A binder for this site on a bacterial DUF2493 domain-containing protein has to grip a largely polar surface. Acidic side chains, amides and exposed loop backbone all interact well with water, so a partner must offer comparable interactions for the water it displaces. Our starting point is a helical minibinder of 66 residues. All structures and binding effects described here are computed predictions, not measurements.

Target sequence: MTKVFIGGSRKIISLNPDIKARLDNIIEKGYAILIGDANGADKAVQKYLHENAYQNVQVFCMDQECRNNIGNWESTHITSPQSRKDFSYYSIKDAEMAKEAEYGFMLWEGKSNGTLNNMVNLLKANKKVLVYFLPQKAFFKLLTFSDLEKLLQECEKEAVQAFEEKLNLSQILKAEKQKQLQPGFHFV

Starting binder: MKYSREMREIVARALRRFLRTRRSIYQVVRAMGYSKAERREIYRAFWDLAGERGLTFRQIEAMNPQ

This is the structural model for those sequences.
């Protein structure tokens, strides 16, 4: 069963026709959807899946209660000894979804660190990412970290600066691109 | 929440095709040639009728895993 990690920015509260058309394709293929419980993109996608009576959904939550589980779907609860509920705390469940999924579909306004971190985690695991980039209302297909760099060129310089500070992005990009240049390491 | 005889027949046909193939119920219903709006109603009817029999999504999926 193909598993898709769907995520996105907390500032995305509604879905446009382009996003809905892609979700419809996923539904009609019967793919398992791995999704978080956050407000914004997670909640908007959950509402759409519920409206479509889609049952093949797994909601990932930190702690015993999900923040949002609109369709009352099966949930996976991740625990952590970390006491602060910050970026690193919620990143734990996102990393688990990236590990379990075959590919990702990300809704991105070009500023969310969590959404970018999802892309990085999927690419590190040699998994493709389909990004709907809201500023251009366009899809970007990421297969490599070079593809991610091209997408980042479309972001505001201030946002890219913030990504560097939050995620140490330059070092990640350098290290991962060196891996792709090694003999015997091939992408299909 | 009662479904017409026609809808019950559509759901029964979808279930029979699901049991004969290695496709998900969503792929089966799509292949039956209904519009997007019709498919939404068929999915809803399918899961409501399964629930009346005490069958969960996982139990239905296990009847013919993909």
């Amino acid at each position: 069963m193909t598993k898709v990690f769907i995520g996105g920015s907390r500032k995305i509260i509604s879905l446009n026709p382009d996003i809905k058309a892609r979700l419809d394709n996923i539904i009609e293929k019967g793919y398992a959807i791995l999704i978080g419980d956050a407000n914004g993109a997670d909640k908007a996608v959950q509402k759409y899946l519920h409206e479509n009576a889609y049952q093949n959904v797994q909601v990932f939550c930190m702690d015993q209660e999900c923040r949002n589980n609109i369709g009352n779907w099966e949930s996976t609860h991740i625990t952590s000894p970390q006491s602060r509920k910050d970026f690193s705390y919620y990143s734990i469940k996102d990393a688990e979804m990236a590990k379990e999924a075959e590919y990702g579909f990300m809704l991105w306004e070009g500023k969310s660190n969590g959404t970018l971190n999802n892309m990085v985690n999927l690419l590190k695991a040699n998994k493709k990412v389909l990004v709907y980039f809201l500023p251009q209302k366009a899809f970007f297909k990421l297969l490599t970290f070079s593809d991610l760099e091209k997408l980042l060129q479309e972001c505001e310089k201030e946002a890219v600066q913030a990504f560097e500070e939050k995620l140490n992005l330059s070092q990640i990009l350098k290290a991962e691109k060196q891996k792709q240049l090694q003999p015997g390491f091939h992408f299909v | 929440m009662k479904y017409s005889r026609e809808m019950r027949e559509i759901v029964a046909r979808a279930l029979r095709r699901f049991l004969r193939t290695r496709r998900s119920i969503y792929q089966v219903v799509r292949a039956m040639g209904y519009s997007k709006a019709e498919r939404r109603e068929i999915y809803r009817a399918f899961w409501d009728l399964a629930g009346e029999r005490g069958l969960t999504f996982r139990q239905i999926e296990a009847m013919n895993p993909q």

In the starting model, the binder's second helix meets the target around Glu28 to Gly30 and the loop holding Tyr54 and Gln55. Its third helix runs past target Asp24, Tyr48, Glu51 and Asn52, and its fourth reaches Asn56 and Glu74. Each variant is built on the current lead, the best design so far, and compared with it. Replacements always refer to the binder.

## Variant 1: Tyr26Arg and Arg58Glu

With Tyr26Arg and Arg58Glu together, computed binding goes down sharply. In the lead, Tyr26 rests against target Gly30 and Tyr54 and hydrogen-bonds to the backbone of Gln55, while Arg58 forms a salt bridge with target Glu74. The variant cannot be placed reliably on the target. Losing the ring and putting an acid opposite an acid are both plausible causes. The starting design remains the lead.

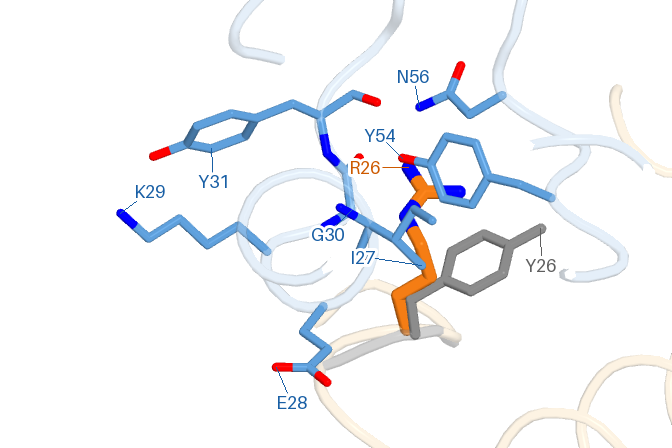
Tyr26Arg laid onto the earlier pose near target Gly30 and Tyr54, with the old side chain in gray, the new one in orange and target residues in blue. Each close-up shows one of several predicted models, with close polar atoms joined by dashes; some don't hold up in repeat predictions, and the text doesn't count them.

## Variant 2: Arg30Lys and Tyr43Met

Predicted affinity rises when Arg30Lys is paired with Tyr43Met. Arg30 only leaned on target Glu28, whereas Lys30 also forms a salt bridge with it. Position 43 stays marginal: the tyrosine grazed target Ile27, Asn52 and Ala53, and the methionine grazes just Ala53. Nearby, binder Trp47 gains packing and a backbone hydrogen bond with Ala53, perhaps because the slimmer methionine leaves room. Either replacement could be responsible, and both enter the current lead.

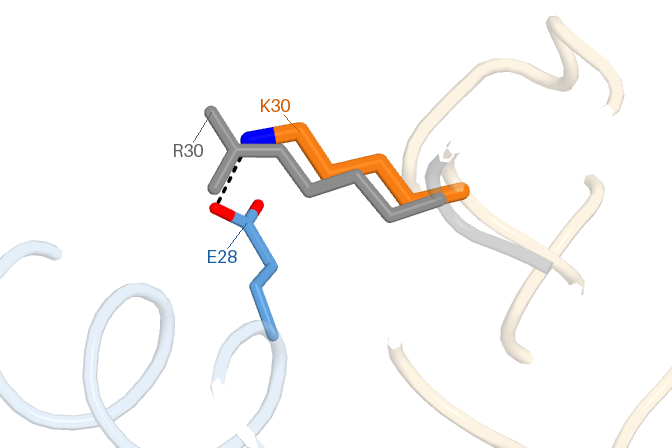
Arg30Lys beside target Glu28.

## Variant 3: Trp47Ser and Phe57Leu

Combining Trp47Ser with Phe57Leu is predicted to be very harmful. Trp47 lies against target Ala53 and Gln55 and hydrogen-bonds to the Ala53 backbone, while Phe57 covers target Gln55 and Asn56. Flat rings can shield such a loop from water in a way that smaller side chains may not. With both rings gone, no dependable binding pose emerges, and the pair is dropped.

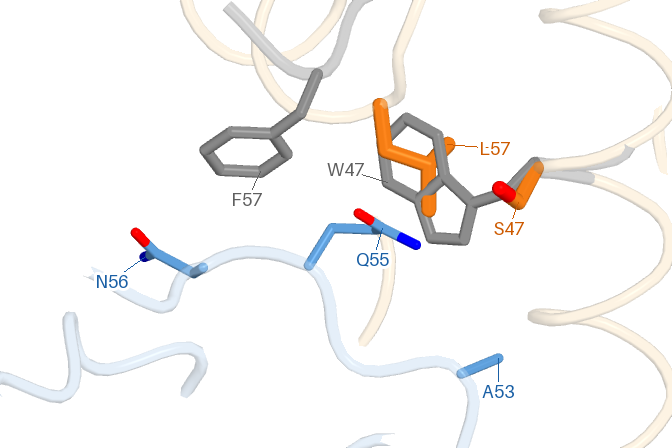
Trp47Ser and Phe57Leu laid onto the earlier pose, with target Ala53, Gln55 and Asn56.

## Variant 4: Tyr26His and Arg39His

Predicted affinity is far lower with Tyr26His and Arg39His. In the current lead, Tyr26 contacts target Ile27, Gly30 and Tyr54 and hydrogen-bonds to the backbone of Ala53 and Gln55. Arg39 pairs with target Glu28. Histidine is shorter than either residue and mostly uncharged at neutral pH, so it may fail at both jobs. The variant's position on the target is uncertain, and neither replacement is kept.

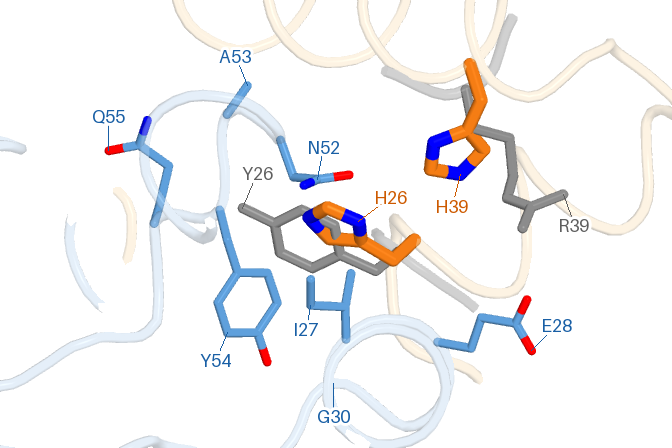
Tyr26His and Arg39His near target Ile27, Glu28 and Ala53 to Gln55.

## Variant 5: Tyr26Phe and Glu61Asp

Tyr26Phe plus Glu61Asp greatly reduces predicted binding. Phenylalanine keeps the ring but lacks the hydroxyl: the hydrogen bonds to target Ala53 and Gln55 vanish, and the ring now sits against Ile27 and Glu28, losing Gly30 and Tyr54. Glu61 only brushed target Met1 and Asn56, and Asp61 still brushes Met1. The contacts suggest that the hydroxyl holds the ring at the loop, although the second replacement prevents a clean test. The lead stands.

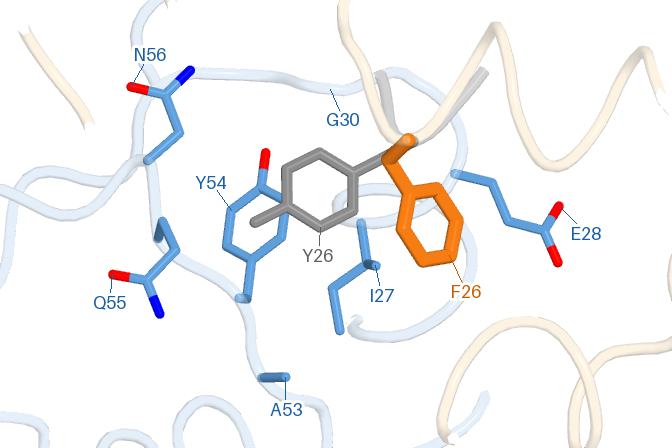
Tyr26Phe among target Ile27, Glu28, Gly30 and Ala53 to Asn56.

## Variant 6: Arg58His and Glu61Ser

Computed binding goes down with Arg58His and Glu61Ser. His58 still lies against target Glu74, but a hydrogen bond takes the place of arginine's salt bridge. Ser61 gives up the faint contacts that glutamate made with target Met1 and Asn56. The lost charge pair is the likelier explanation, though both changes may contribute. Neither is carried forward.

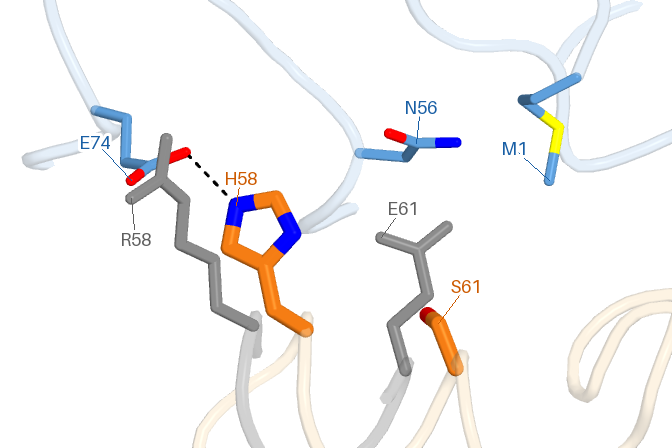
Arg58His and Glu61Ser with target Met1, Asn56 and Glu74.

## Variant 7: Arg58Leu

On its own, Arg58Leu is predicted to be harmful. Leucine has neither the reach nor the charge to engage target Glu74, and it makes no lasting contact with the target. This isolates a contribution from Arg58, and together with the histidine and glutamate variants it suggests that a positive charge is what suits this spot. Arginine stays.

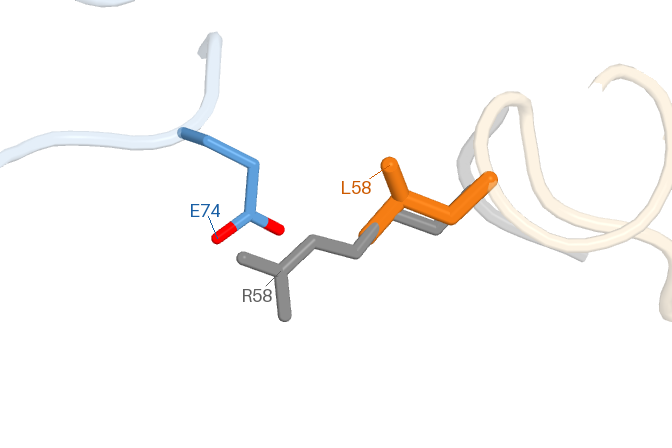
Arg58Leu opposite target Glu74.

## Variant 8: Gln27Asp

Predicted binding is improved by Gln27Asp. Gln27, in the second helix, rested on target Lys29; the shorter aspartate only skims Glu28 and forms no salt bridge with that lysine. The gains appear elsewhere. Binder Ser24 hydrogen-bonds to the backbone of target Glu28, Lys36 hydrogen-bonds to target Tyr48, and Tyr26 trades packing on Gly30 for packing on Ala53. A smaller side chain may let the helix settle differently, making the benefit indirect. Asp27 joins the current lead.

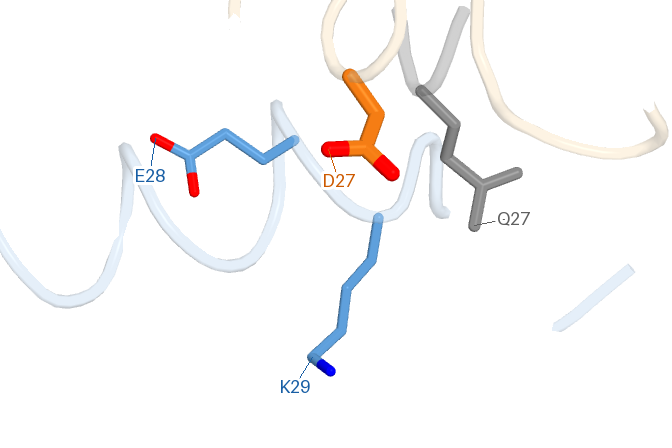
Gln27Asp next to target Glu28 and Lys29.

## Variant 9: Lys36Tyr and Arg40Ile

With Lys36Tyr and Arg40Ile, predicted affinity falls steeply. Both positions lie in the third helix. Lys36 forms a salt bridge with target Asp24 and a hydrogen bond with Tyr48, while Arg40 lies along target Asn52 and hydrogen-bonds to it. Tyrosine cannot supply the charge, and isoleucine's side chain cannot hydrogen-bond, which may be why no convincing complex is modelled. The lead keeps both basic residues.

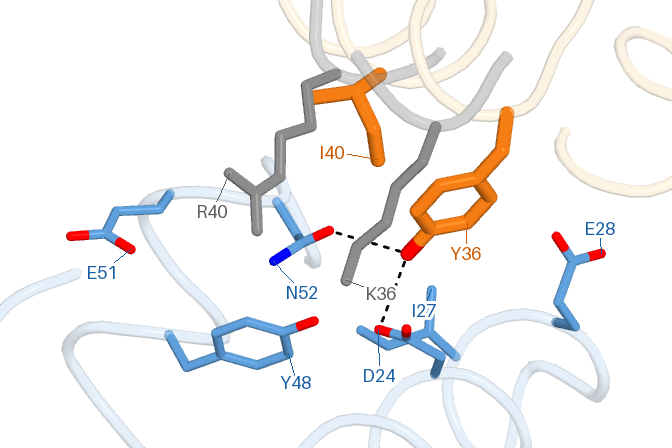
Lys36Tyr and Arg40Ile facing target Asp24, Tyr48, Glu51 and Asn52.

## Variant 10: Arg44Gln

Arg44Gln leaves predicted binding essentially unchanged. The arginine's hydrogen bond to the backbone of target Glu51 disappears, and the glutamine makes only glancing contact with Ala53. That bond apparently adds little, a reminder that a contact seen in a model need not be an important one. With nothing gained, the lead retains Arg44.

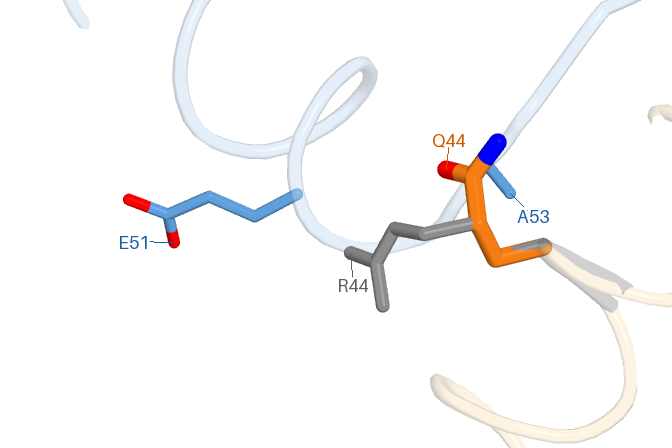
Arg44Gln near target Glu51 and Ala53.

## Variant 11: Ile60Val

The replacement Ile60Val is predicted to be harmless, but no help either. Neither side chain at this position in the fourth helix keeps contact with the target, and valine preserves the branched, hydrophobic character while removing just one carbon. The current lead stays as it is.

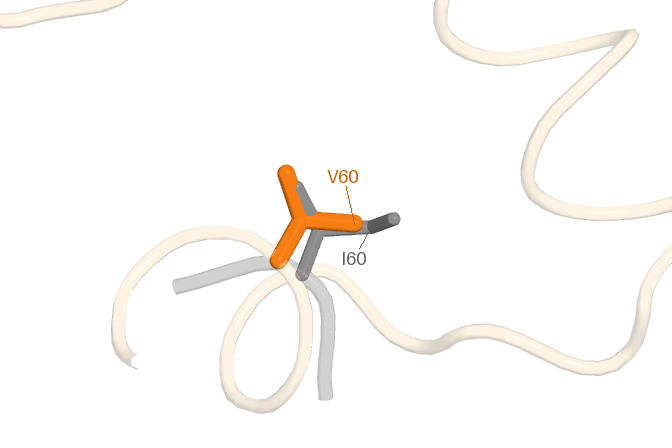
Ile60Val, with no target residue close enough to be drawn.

## Variant 12: Trp47Ser

Computed binding drops sharply with Trp47Ser alone. Serine is too small to reproduce the indole's packing against target Ala53 and Gln55, and probably too short to reach the Ala53 backbone. The binder no longer finds a well-defined pose. This replacement could therefore account for the result of variant 3 by itself, leaving the effect of Phe57Leu unknown. Trp47 is retained.

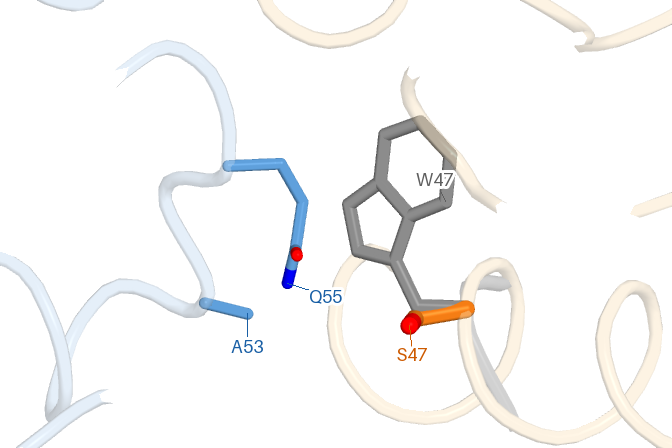
Trp47Ser laid onto the earlier pose beside target Ala53 and Gln55.

## Variant 13: Ile60Val and Asn64Gln

Predicted affinity is higher when Ile60Val is accompanied by Asn64Gln. Neither position makes sustained contact with the target, before or after. Elsewhere, binder Arg40 gains packing against target Glu51, while Arg44 loses its hydrogen bond to that residue's backbone. Since Ile60Val alone was neutral, the gain points to Asn64Gln, in the terminal loop, or to the combination. The contacts do not explain how. Both replacements pass into the current lead.

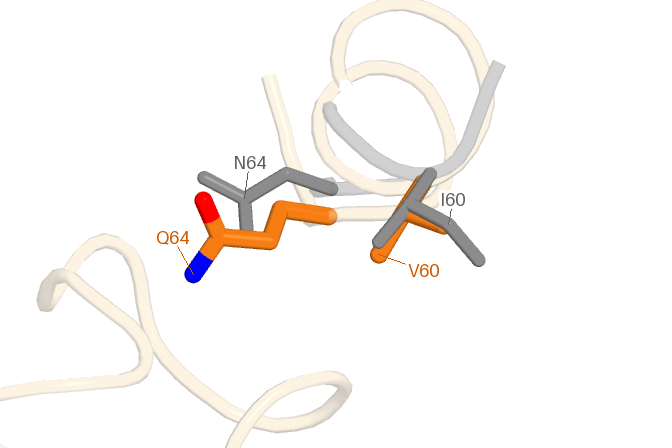
Ile60Val and Asn64Gln, with no target residue near enough to be shown.

## Variant 14: Lys30Val and Trp47Tyr

Lys30Val together with Trp47Tyr makes predicted affinity much lower. Valine cannot maintain the salt bridge from Lys30 to target Glu28. Tyrosine is still aromatic, but its smaller ring and differently placed donor may not match tryptophan's fit against target Ala53 and Gln55. No trustworthy pose is found, and the pairing leaves open whether tyrosine alone would be tolerated. Both are discarded.

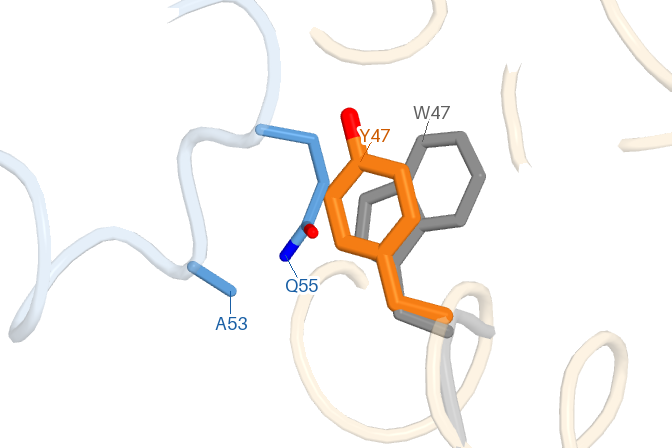
Trp47Tyr laid onto the earlier pose, with target Ala53 and Gln55.

## Variant 15: Met43Arg and Arg58Glu

Predicted binding is heavily reduced by Met43Arg with Arg58Glu, and the complex becomes poorly defined. Met43 only lightly touches target Asn52 and Ala53, so arginine would bring bulk and charge close to the loop that binder Trp47 engages. Glu58 turns the attraction to target Glu74 into a likely repulsion. This reversal also featured in variant 1, but it is never tested alone. The lead is unchanged.

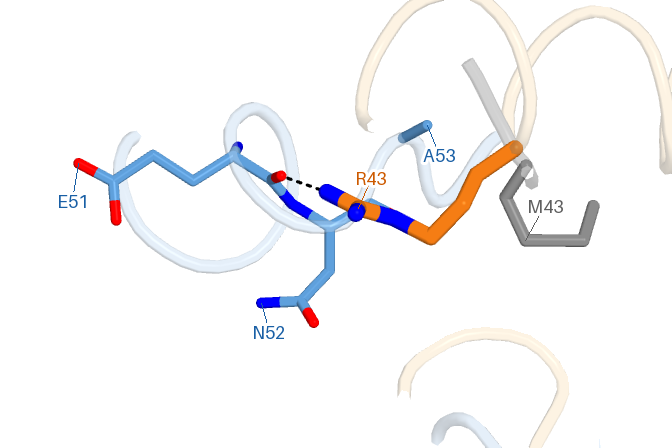
Met43Arg near target Glu51, Asn52 and Ala53.

## Variant 16: Lys30Gln and Arg40Tyr

The pair Lys30Gln and Arg40Tyr is predicted to do serious harm. In the current lead, Lys30 pairs with target Glu28, and Arg40 rests on target Glu51 and Asn52, forming a salt bridge with the former and a hydrogen bond with the latter. The new side chains are polar but neutral, so neither can form a salt bridge. That may explain why the variant has no reliable placement, and it is set aside.

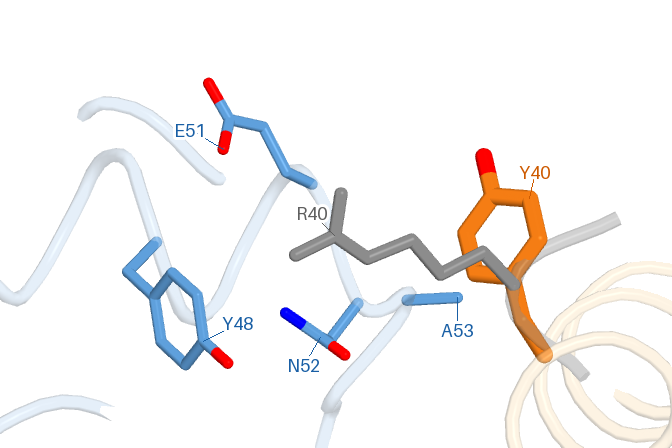
Arg40Tyr among target Tyr48, Glu51, Asn52 and Ala53.

## Variant 17: Arg39Asn

With Arg39Asn alone, predicted affinity falls a long way, and the binding pose becomes uncertain. Arg39 formed a salt bridge with target Glu28 in earlier leads but now makes only slight contact with it, so direct contacts do not explain the size of the loss. Its charge may still attract the acidic patch, or asparagine, a poor helix former, may unsettle the third helix. Arg39 stays.

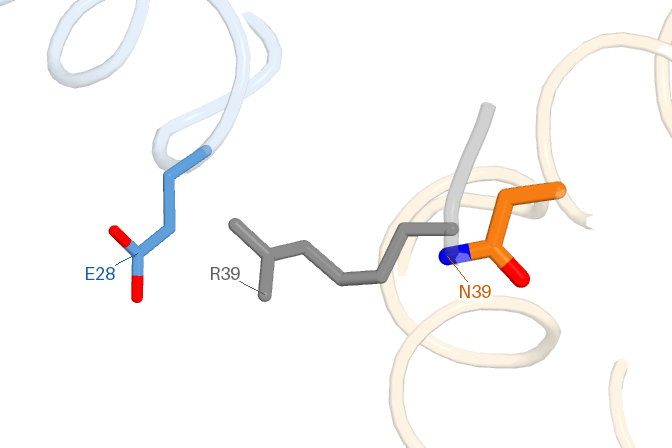
Arg39Asn opposite target Glu28.

## What this target wants

The best design is variant 13, which carries Gln27Asp, Arg30Lys, Tyr43Met, Ile60Val and Asn64Gln. Its predicted affinity is much higher than that of the starting binder, and its interface is modelled with confidence.

Final binder: MKYSREMREIVARALRRFLRTRRSIYDVVKAMGYSKAERREIMRAFWDLAGERGLTFRQVEAMQPQ

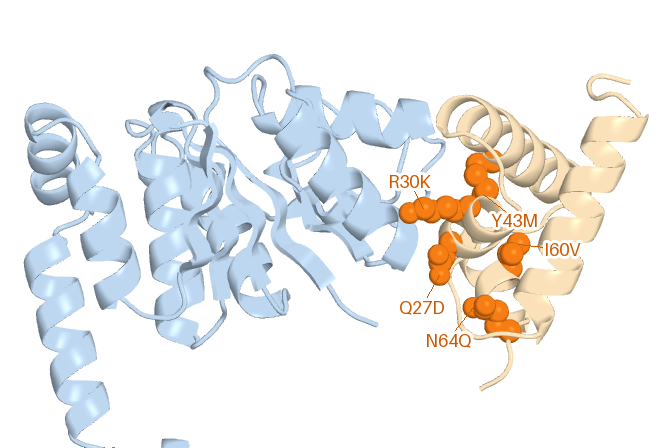
The final complex, with the target in pale blue, the binder in pale orange and side chains that differ from the start as orange spheres.

The predictions favor aromatic side chains along the target loop from Ala53 to Asn56. Binder Trp47 and Tyr26 both combine packing with hydrogen bonds to the loop's backbone. The evidence is direct for Trp47, while Tyr26 and the neighboring Phe57 were changed only in pairs.

Around these rings, the predictions favor long, positively charged side chains facing the target's acids: Lys30 at Glu28, Lys36 at Asp24, Arg40 at Glu51 and Asn52, and Arg58 at Glu74. Arg39 is worth keeping despite its light contact. Aspartate is preferred to glutamine at position 27, where it accompanies a hydrogen bond from binder Ser24 to the target backbone. Positions 44 and 60 tolerate the modest changes tried.

The changes to avoid, according to these predictions, are shrinking Trp47, stripping Tyr26 of its ring or hydroxyl, and neutralizing or reversing the positive charges that face the target's acidic side chains.